# Side-chain changes in a minibinder against a bacterial translational machinery protein

The target is a protein of the bacterial translational machinery: MNNYVVWLDSKDAHIFSLKTTGIEKTHLKKSESDHHRTPKSDMHKDKNAEPYYHHLAERLKDADQVLLMGPGLAKTHFKDYLDSHEANTLAKKIIGIETVEKMTENQIMASARKFFKHYDLFNSPI

The starting minibinder is: SLREEVRRQAEEFVREMRRRGFRAEWFFDGDSLYVFVRNDKLRGGMKVGLRLAERLLAALRRLVQ

A model of the two together, with the target as the first chain:
């Protein structure tokens, strides 16, 4: 079972893959495409964050369950992106959203493990 | 207290979700509030620490209006 934890804000995503072989970490920055002085990349409808969300979704293609974490609206906007573009696939794998301020990686993982435990209990038969 | 206010808002949110046909629950584990909702098509949950609960309460109030 491939469980992922993604901590993200408007600038960065930190992806933690909880595989049998251990924890794999990836860092993804939004900023490469957004820093240019020429802002005429026409993402006129969706706040020009779609390349960032697209790349993040590609990194989660093999996920069975995904927990989104972060302090602001980026995680909600990413969920909206998935509902529009991956509604029958990855969007259904998002099992929760955890609102947190900035945390260490150890705190992220501890909080995520508690969330997965409670989620499994809520969704357990009987 | 903040914990009691958060509890009341969580109860109201869960009650509203149940009226809309969702299975929904809330509870505390330590200083974290957990809220879970599901129906036949959707499963999800939220977790928030008490420090951030004011933002959650504001969001819940908007949803309930």
């Amino acid at each position: 079972m491939n469980n992922y934890v993604v901590w993200l804000d408007s600038k960065d995503a930190h992806i933690f893959s909880l595989k049998t072989t251990g924890i794999e970490k990836t860092h993804l920055k939004k900023s490469e495409s957004d820093h240019h002085r020429t802002p005429k990349s026409d993402m006129h409808k969706d706040k020009n964050a779609e390349p960032y969300y697209h790349h993040l979704a590609e990194r989660l293609k093999d996920a069975d369950q995904v927990l989104l974490m972060g302090p602001g609206l980026a995680k909600t906007h990413f969920k909206d992106y998935l509902d529009s573009h991956e509604a029958n696939t990855l969007a259904k794998k998002i099992i929760g959203i955890e609102t947190v301020e900035k945390m260490t990686e150890n705190q992220i993982m501890a909080s995520a493990r508690k969330f997965f435990k409670h989620y499994d209990l809520f969704n357990s038969p009987i | 207290s903040l914990r009691e206010e958060v509890r009341r808002q969580a109860e109201e949110f869960v009650r509203e979700m149940r009226r809309r046909g969702f299975r929904a629950e809330w509870f505390f584990d330590g200083d974290s509030l957990y809220v879970f909702v599901r129906n036949d098509k959707l499963r999800g949950g939220m977790k928030v620490g008490l420090r951030l609960a004011e933002r959650l309460l504001a969001a819940l109030r908007r949803l309930v209006q």

The binder has 65 residues, and all higher numbers below belong to the target. The site combines an exposed strand, Gly96 to Val100, with helices carrying Lys75 to Asp80 and Ser111 to Asn123. The binder's third strand pairs with the target strand, while its first two strands cover an aromatic patch formed by Phe115, His118, Tyr119 and Phe122.

All structures and binding outcomes here are computed predictions, not laboratory measurements. Each round alters the parent, meaning the best design so far.

## Round 1: F36W + K47H

The binder's Phe36, on its second strand, rests on the aromatic patch. Lys47, on the third, pairs with the target backbone, lies against Phe115, hydrogen-bonds to Ser111 and forms a salt bridge with Glu98. Were the binder to take on F36W + K47H, the result would be a predicted loss of binding. No reliable pose emerges. Tryptophan may be too bulky, or histidine too short and weakly charged to replace lysine.

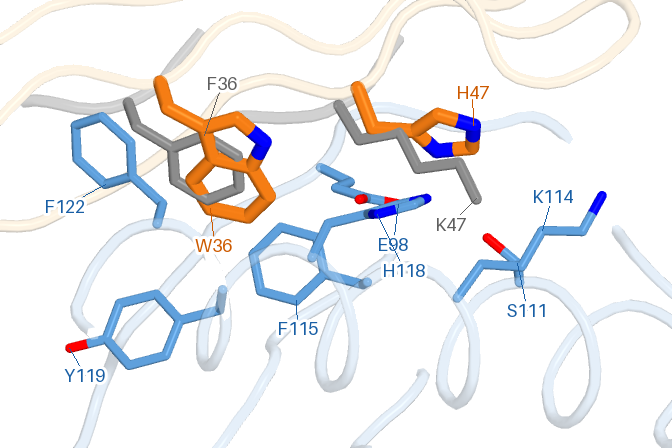
F36W + K47H near target Glu98, Phe115 and Phe122, with old side chains gray, new ones orange and target residues blue. Throughout, dashed lines are the polar contacts of just the one model drawn; the text follows the consensus of the predictions, so the two can differ.

## Round 2: G44M + A59E

Gly44, on the binder's third strand, grazes target Ile95, while Ala59, on its second helix, has no lasting contact. Introduce G44M + A59E and what you get is a large predicted improvement in binding, making this the parent. Met44 lies against Lys79, Gly96 and Ile97, and Glu59 meets Leu73. The binder's Arg43 also reaches Tyr119, and Arg62 forms a salt bridge with Asp80. Burying more surface probably helps, though neither change is tested alone.

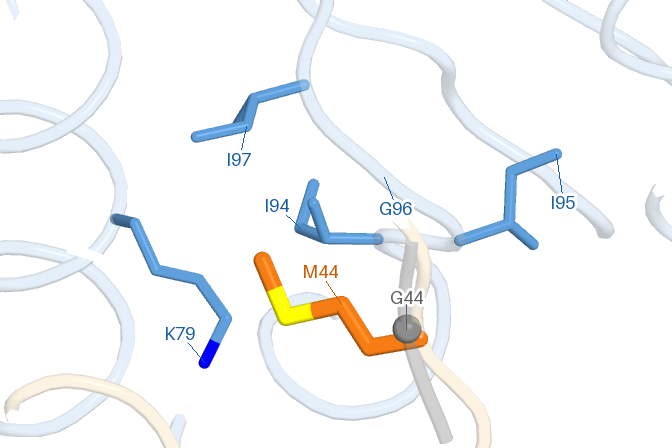
G44M beside target Lys79 and Ile94 to Ile97.

## Round 3: D29A + F36H

Asp29, on the binder's first strand, makes a salt bridge to target Lys114 and a hydrogen bond to His118, while Phe36 covers the aromatic patch. For the D29A + F36H variant, the computed verdict is a severely impaired binder. It cannot be placed with confidence. Losing the charge pair and putting a polar ring on a hydrophobic surface could both contribute.

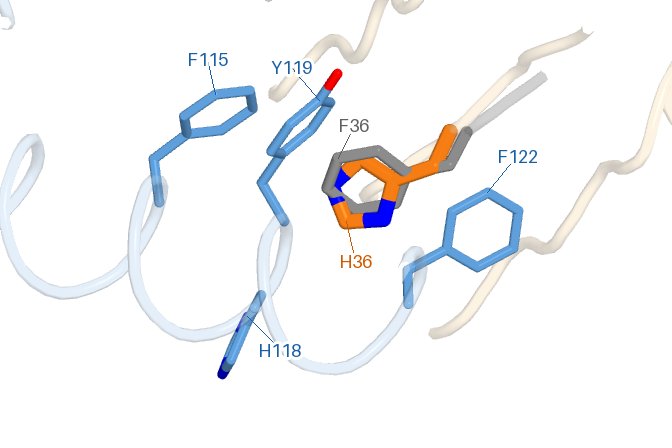
F36H among target Phe115, His118, Tyr119 and Phe122.

## Round 4: F36Y + R62Q

The binder's Phe36 sits among the target's rings, and Arg62, on its second helix, pairs with Asp80. The change F36Y + R62Q is modelled as strongly destabilizing for binding. The complex is left uncertain. Glutamine cannot keep the salt bridge, and tyrosine's hydroxyl may be costly to bury.

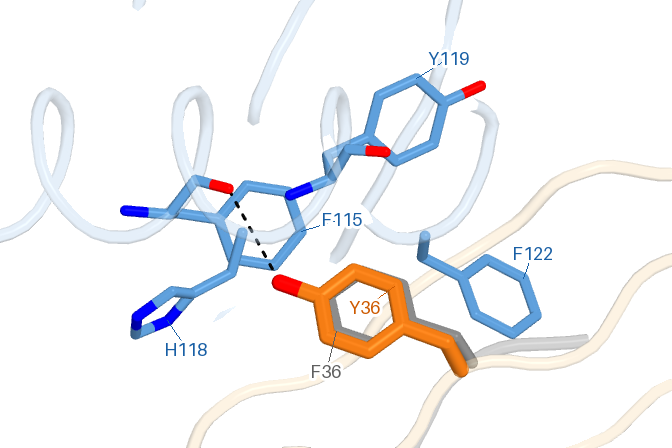
F36Y facing target Phe115, His118, Tyr119 and Phe122.

## Round 5: R23N + M46I

Arg23, on the binder's first strand, leans on target Phe122 and hydrogen-bonds to its backbone. Met46, on the third, skims Ile97 and Phe115. Were the binder to take on R23N + M46I, the result would be a large predicted gain, and this variant becomes the parent.

Both new side chains make only glancing contact. The binder's Arg38 takes over the bond to Phe122, while some packing elsewhere disappears. The contacts do not explain the gain, although isoleucine's preference for strands may contribute.

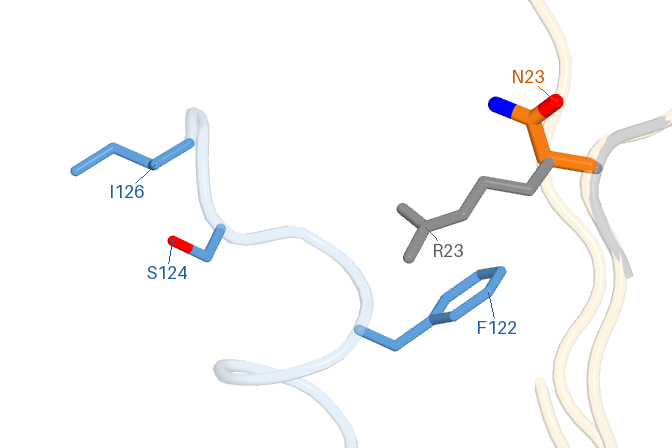
R23N near target Phe122, Ser124 and Ile126.

## Round 6: G45T + K47E + R62Y

The binder's Gly45 makes backbone hydrogen bonds with target Ile95 and Ile97, while Lys47 and Arg62 pair with Glu98 and Asp80. Introduce G45T + K47E + R62Y and what you get is a steep decline in predicted binding. No dependable pose remains. Glu47 probably repels Glu98, tyrosine cannot replace arginine's charge, and threonine may crowd the paired strands.

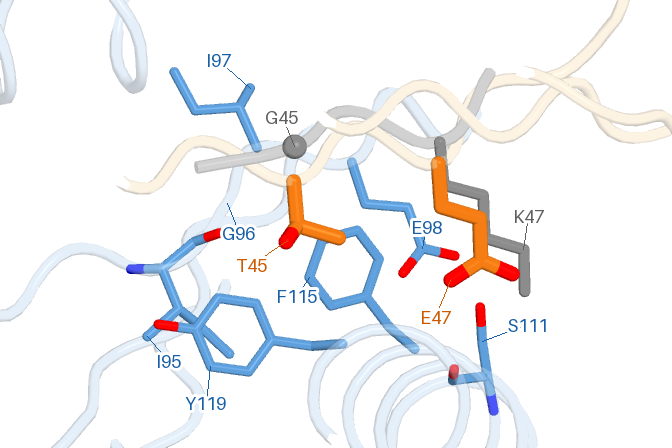
G45T + K47E laid onto the parent's pose, near target Ile95, Ile97 and Glu98.

## Round 7: A24V + E25D + F36G

On the binder's first strand, Ala24 brushes target Phe122 and Glu25 rests against it, as does Phe36 from the next strand. For A24V + E25D + F36G, the predicted verdict is a greatly impaired binder. Its placement is unresolved. Stripping the ring from the aromatic patch is a plausible cause, though it is not isolated here.

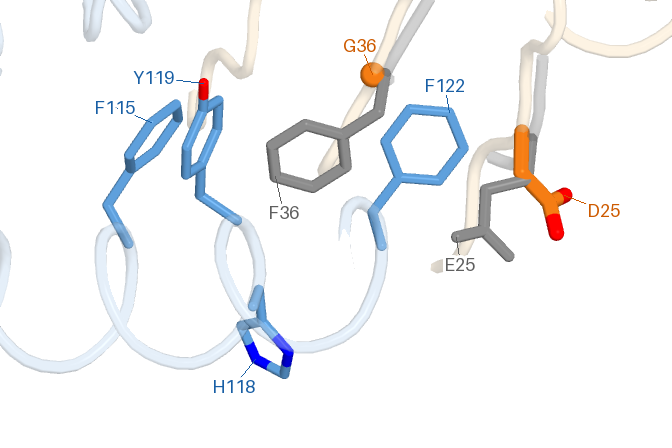
E25D + F36G laid onto the parent's pose, facing target Phe115, His118, Tyr119 and Phe122.

## Round 8: Y34T + F36I + K47E

The binder's Tyr34 joins Phe36 against target Phe115 and His118, and Lys47 pairs with Glu98. The change Y34T + F36I + K47E is computed to be strongly destabilizing for binding. No convincing complex forms. Smaller, branched side chains probably cover the patch poorly, and the charge reversal may add repulsion.

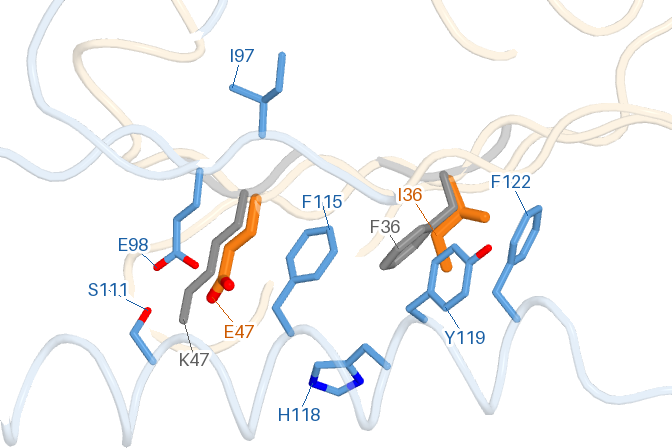
F36I + K47E laid onto the parent's pose, near target Glu98, Phe115 and Phe122.

## Round 9: M44F + I46M + K47R

Along the binder's third strand, Met44 touches target Lys79 and Ile97, Ile46 skims Ile97 and Phe115, and Lys47 engages Glu98. Were the binder to adopt M44F + I46M + K47R, the result would be weaker predicted binding. Phe44 adds contacts from Ile94 to Gly96, and Met46 and Arg47 behave like their predecessors. However, binder Val48 leaves Thr99 and Leu63 leaves Lys79, so the rigid ring may be displacing its neighbours.

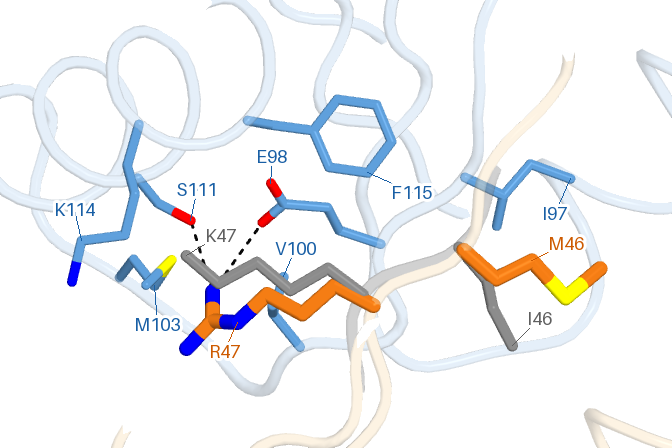
I46M + K47R near target Ile97, Glu98, Ser111 and Phe115.

## Round 10: E25V + K47R

The binder's Glu25 lies on target Phe122, and the Lys47 backbone bonds to Ile97 and Thr99. Introduce E25V + K47R and predicted binding falls sharply. Val25 still meets Phe122 and Arg47 keeps the salt bridge, but the strand pairing at position 47 is gone, along with some packing by binder Val48, Glu59 and Leu63. The combination seems to loosen the shared sheet.

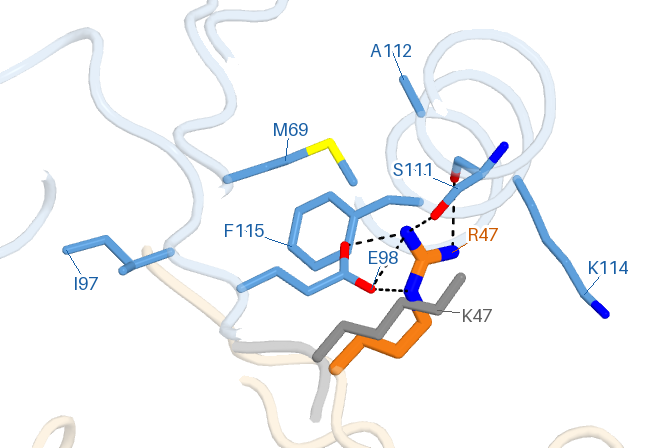
K47R near target Ile97, Glu98, Ser111 and Phe115.

## Round 11: N23R + V48A + L56A

The binder's Asn23 grazes target Phe122, Val48 rests on Thr99, and Leu56, on the second helix, brushes Ile97 and Thr99. For N23R + V48A + L56A, the computed verdict is an improved binder, which becomes the parent.

Arg23 regains its hold on Phe122 as Arg38 gives up its backbone bond there. Both alanines scarcely reach Thr99, Ile46 settles onto Ile97, and Met44 shifts from Ile97 to Ile95 and Gly96. Smaller side chains may let the strands seat better, but their effect cannot be separated from arginine's.

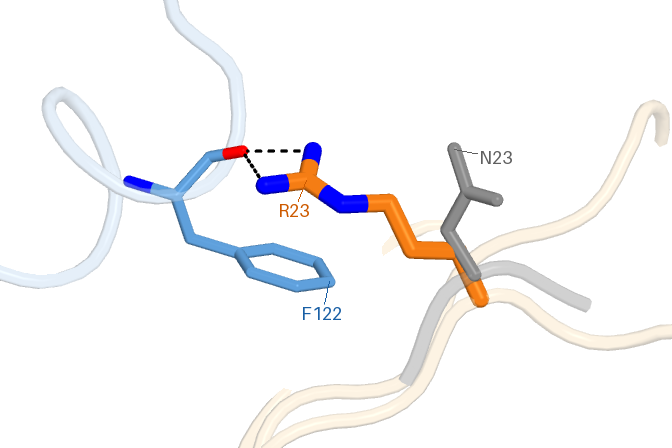
N23R beside target Phe122.

## Round 12: E25A + K47R

The binder's Glu25 touches target Phe122, while Lys47 engages Glu98, Ser111 and the target strand. The change E25A + K47R is predicted to be roughly neutral for binding, so the parent stays. Ala25 still reaches Phe122, and Arg47 retains both strand pairing and salt bridge. Arginine thus appears acceptable in this setting, and the charge at position 25 dispensable.

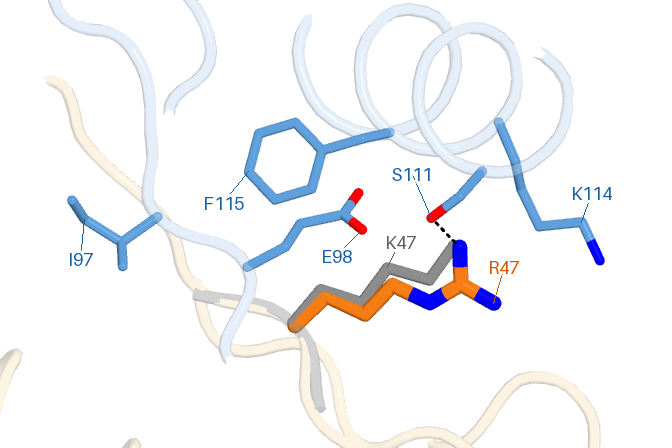
K47R among target Glu98, Ser111, Lys114 and Phe115.

## Round 13: M44K + I46L + K47R

The binder's Met44 lies against target Lys79, Ile95 and Gly96, Ile46 against Ile97, and Lys47 against Glu98 and Phe115. Were the binder to take on M44K + I46L + K47R, the expected result would be a loss of binding. Lys44 keeps Ile95 and bonds to the Ile94 backbone, but leaves Gly96 and Lys79, perhaps repelled by the latter's charge. Leu46 holds Ile97, while Arg47 loses Phe115, another possible cost.

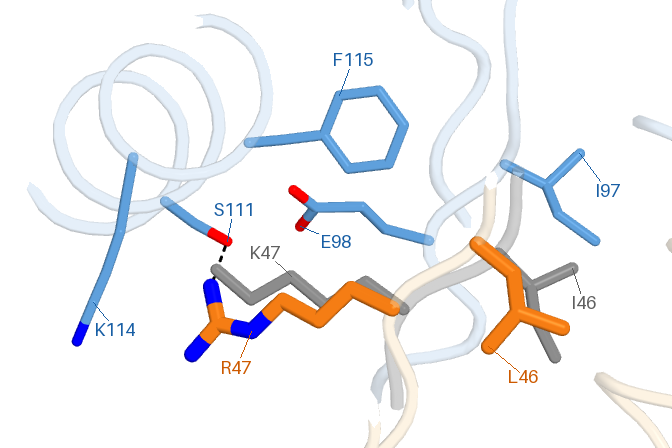
I46L + K47R near target Ile97, Glu98 and Phe115.

## Round 14: F36Y + L63R

The binder's Phe36 occupies the aromatic patch, and Leu63, on its second helix, touches target Thr76 and Lys79. Introduce F36Y + L63R and what you get is a decline in modelled binding. Tyr36 adds hydrogen bonds to the backbone of Phe115 and Tyr119, and Arg63 forms salt bridges with Asp80 and Asp83. Met44 and Ile46, however, lose former contacts. The new polar bonds may not repay the cost of shedding water and disturbing that packing.

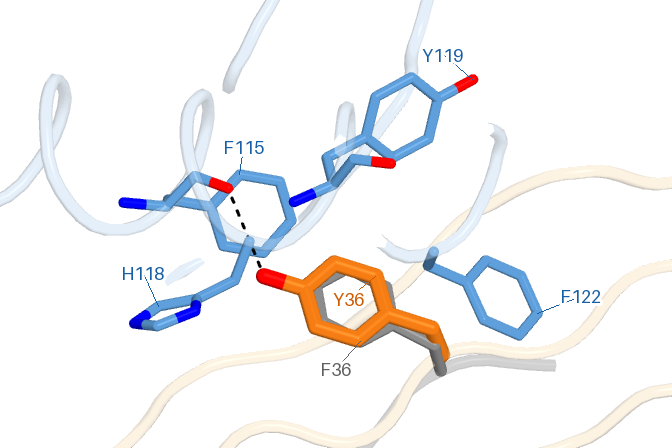
F36Y among target Phe115, His118, Tyr119 and Phe122.

## Round 15: R23N + G45A

The binder's Arg23 holds target Phe122, and Gly45 pairs with Ile95 and Ile97. For R23N + G45A, the predicted verdict is an impaired binder. Asn23 makes no stable contact. Ala45 keeps the backbone bonds and touches Phe115, which binder Phe36 now loses. Even a methyl group may compete with the ring for space, though the lost arginine could also matter.

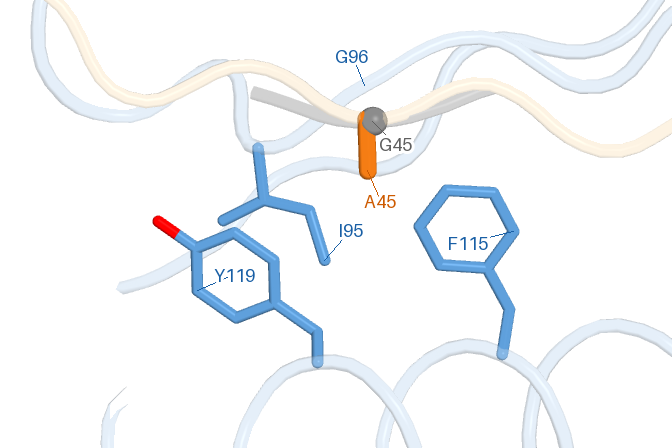
G45A near target Ile95, Gly96, Phe115 and Tyr119.

## Round 16: G45A + K47R

The binder's Gly45 and Lys47 both hydrogen-bond to the target strand. The change G45A + K47R is modelled as strongly destabilizing for binding. Ala45 again takes Phe115 from Phe36, and Arg47 keeps lysine's contacts but comes close to the target's positive Lys114. Crowding and repulsion may compound each other.

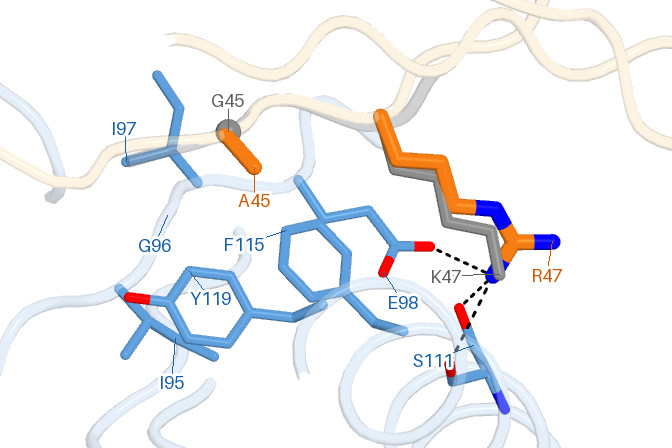
G45A + K47R near target Ile97, Glu98, Ser111 and Phe115.

## Round 17: G45F + L63Q

The binder's Gly45 bonds to target Ile95 and Ile97, and Leu63 rests on Thr76 and Lys79. Were the binder to adopt G45F + L63Q, the result would be a large predicted loss. Phe45 reaches Phe115, His118 and Tyr119 but gives up the Ile95 bond, while Phe36 loses Phe115 and His118. Gln63 makes only faint contact. The added ring probably acts as a wedge.

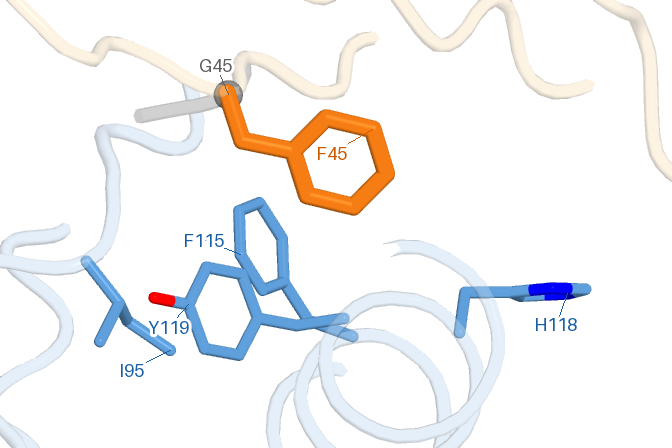
G45F among target Ile95, Phe115, His118 and Tyr119.

## Round 18: E12R + I46M + K47R

Glu12, on the binder's first helix, has no regular target partner, while Ile46 touches Ile97 and Lys47 pairs with Glu98. Introduce E12R + I46M + K47R and what you get is essentially no shift in predicted binding, so the parent stays. Arg12 remains unengaged, Met46 only skims Ile97 and Phe115, and Arg47 preserves strand pairing and salt bridge. Binder Leu63 now reaches Ile97, possibly offsetting lighter packing nearby.

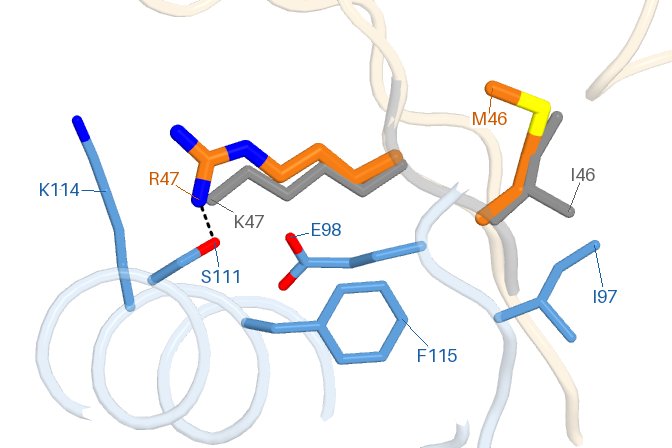
I46M + K47R beside target Ile97, Glu98, Ser111 and Phe115.

## What the target wants from a binder

The best design is the parent from round 11: SLREEVRRQAEEFVREMRRRGFRAEWFFDGDSLYVFVRNDKLRMGIKAGLRLAERALAELRRLVQ

It carries G44M + M46I + V48A + L56A + A59E and is predicted to bind far better than the start, with a confidently modelled interface.

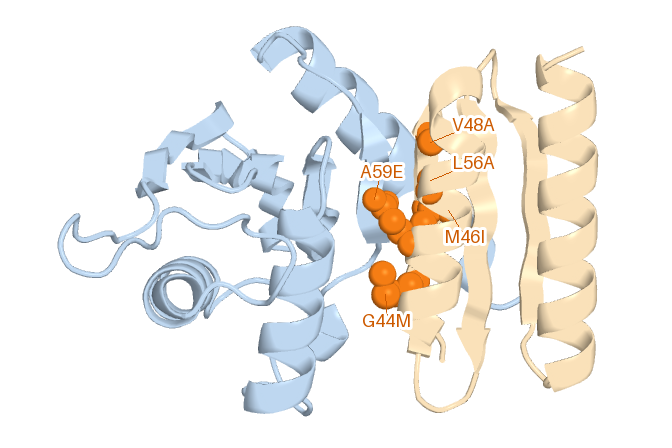
The whole final complex, with the target pale blue, the binder pale orange and side chains that differ from the start as orange spheres.

The predictions favor a binder strand paired closely with target Ile95 to Thr99. That strand does best with methionine at 44, glycine at 45, a hydrophobic residue such as isoleucine at 46, and a positive charge at 47 facing Glu98. Lysine is the safer choice there, since arginine is tolerated only in some combinations.

Over the target's aromatic patch, they favor binder Tyr34 and Phe36, bordered by Arg23 at Phe122 and Asp29 at Lys114. On the binder's second helix, they favor complementary charges, Glu59 for Lys75 and Arg62 for Asp80, with Leu63 against Thr76 and Lys79. Alanine suffices at 48 and 56.

Because changes always come in groups, individual preferences remain inferences. With that caution, the predictions argue against replacing Phe36, adding a side chain at 45, reversing the charge at 47, or placing lysine or phenylalanine at 44. Extra contacts appear to be a poor bargain when they displace existing packing or strand pairing.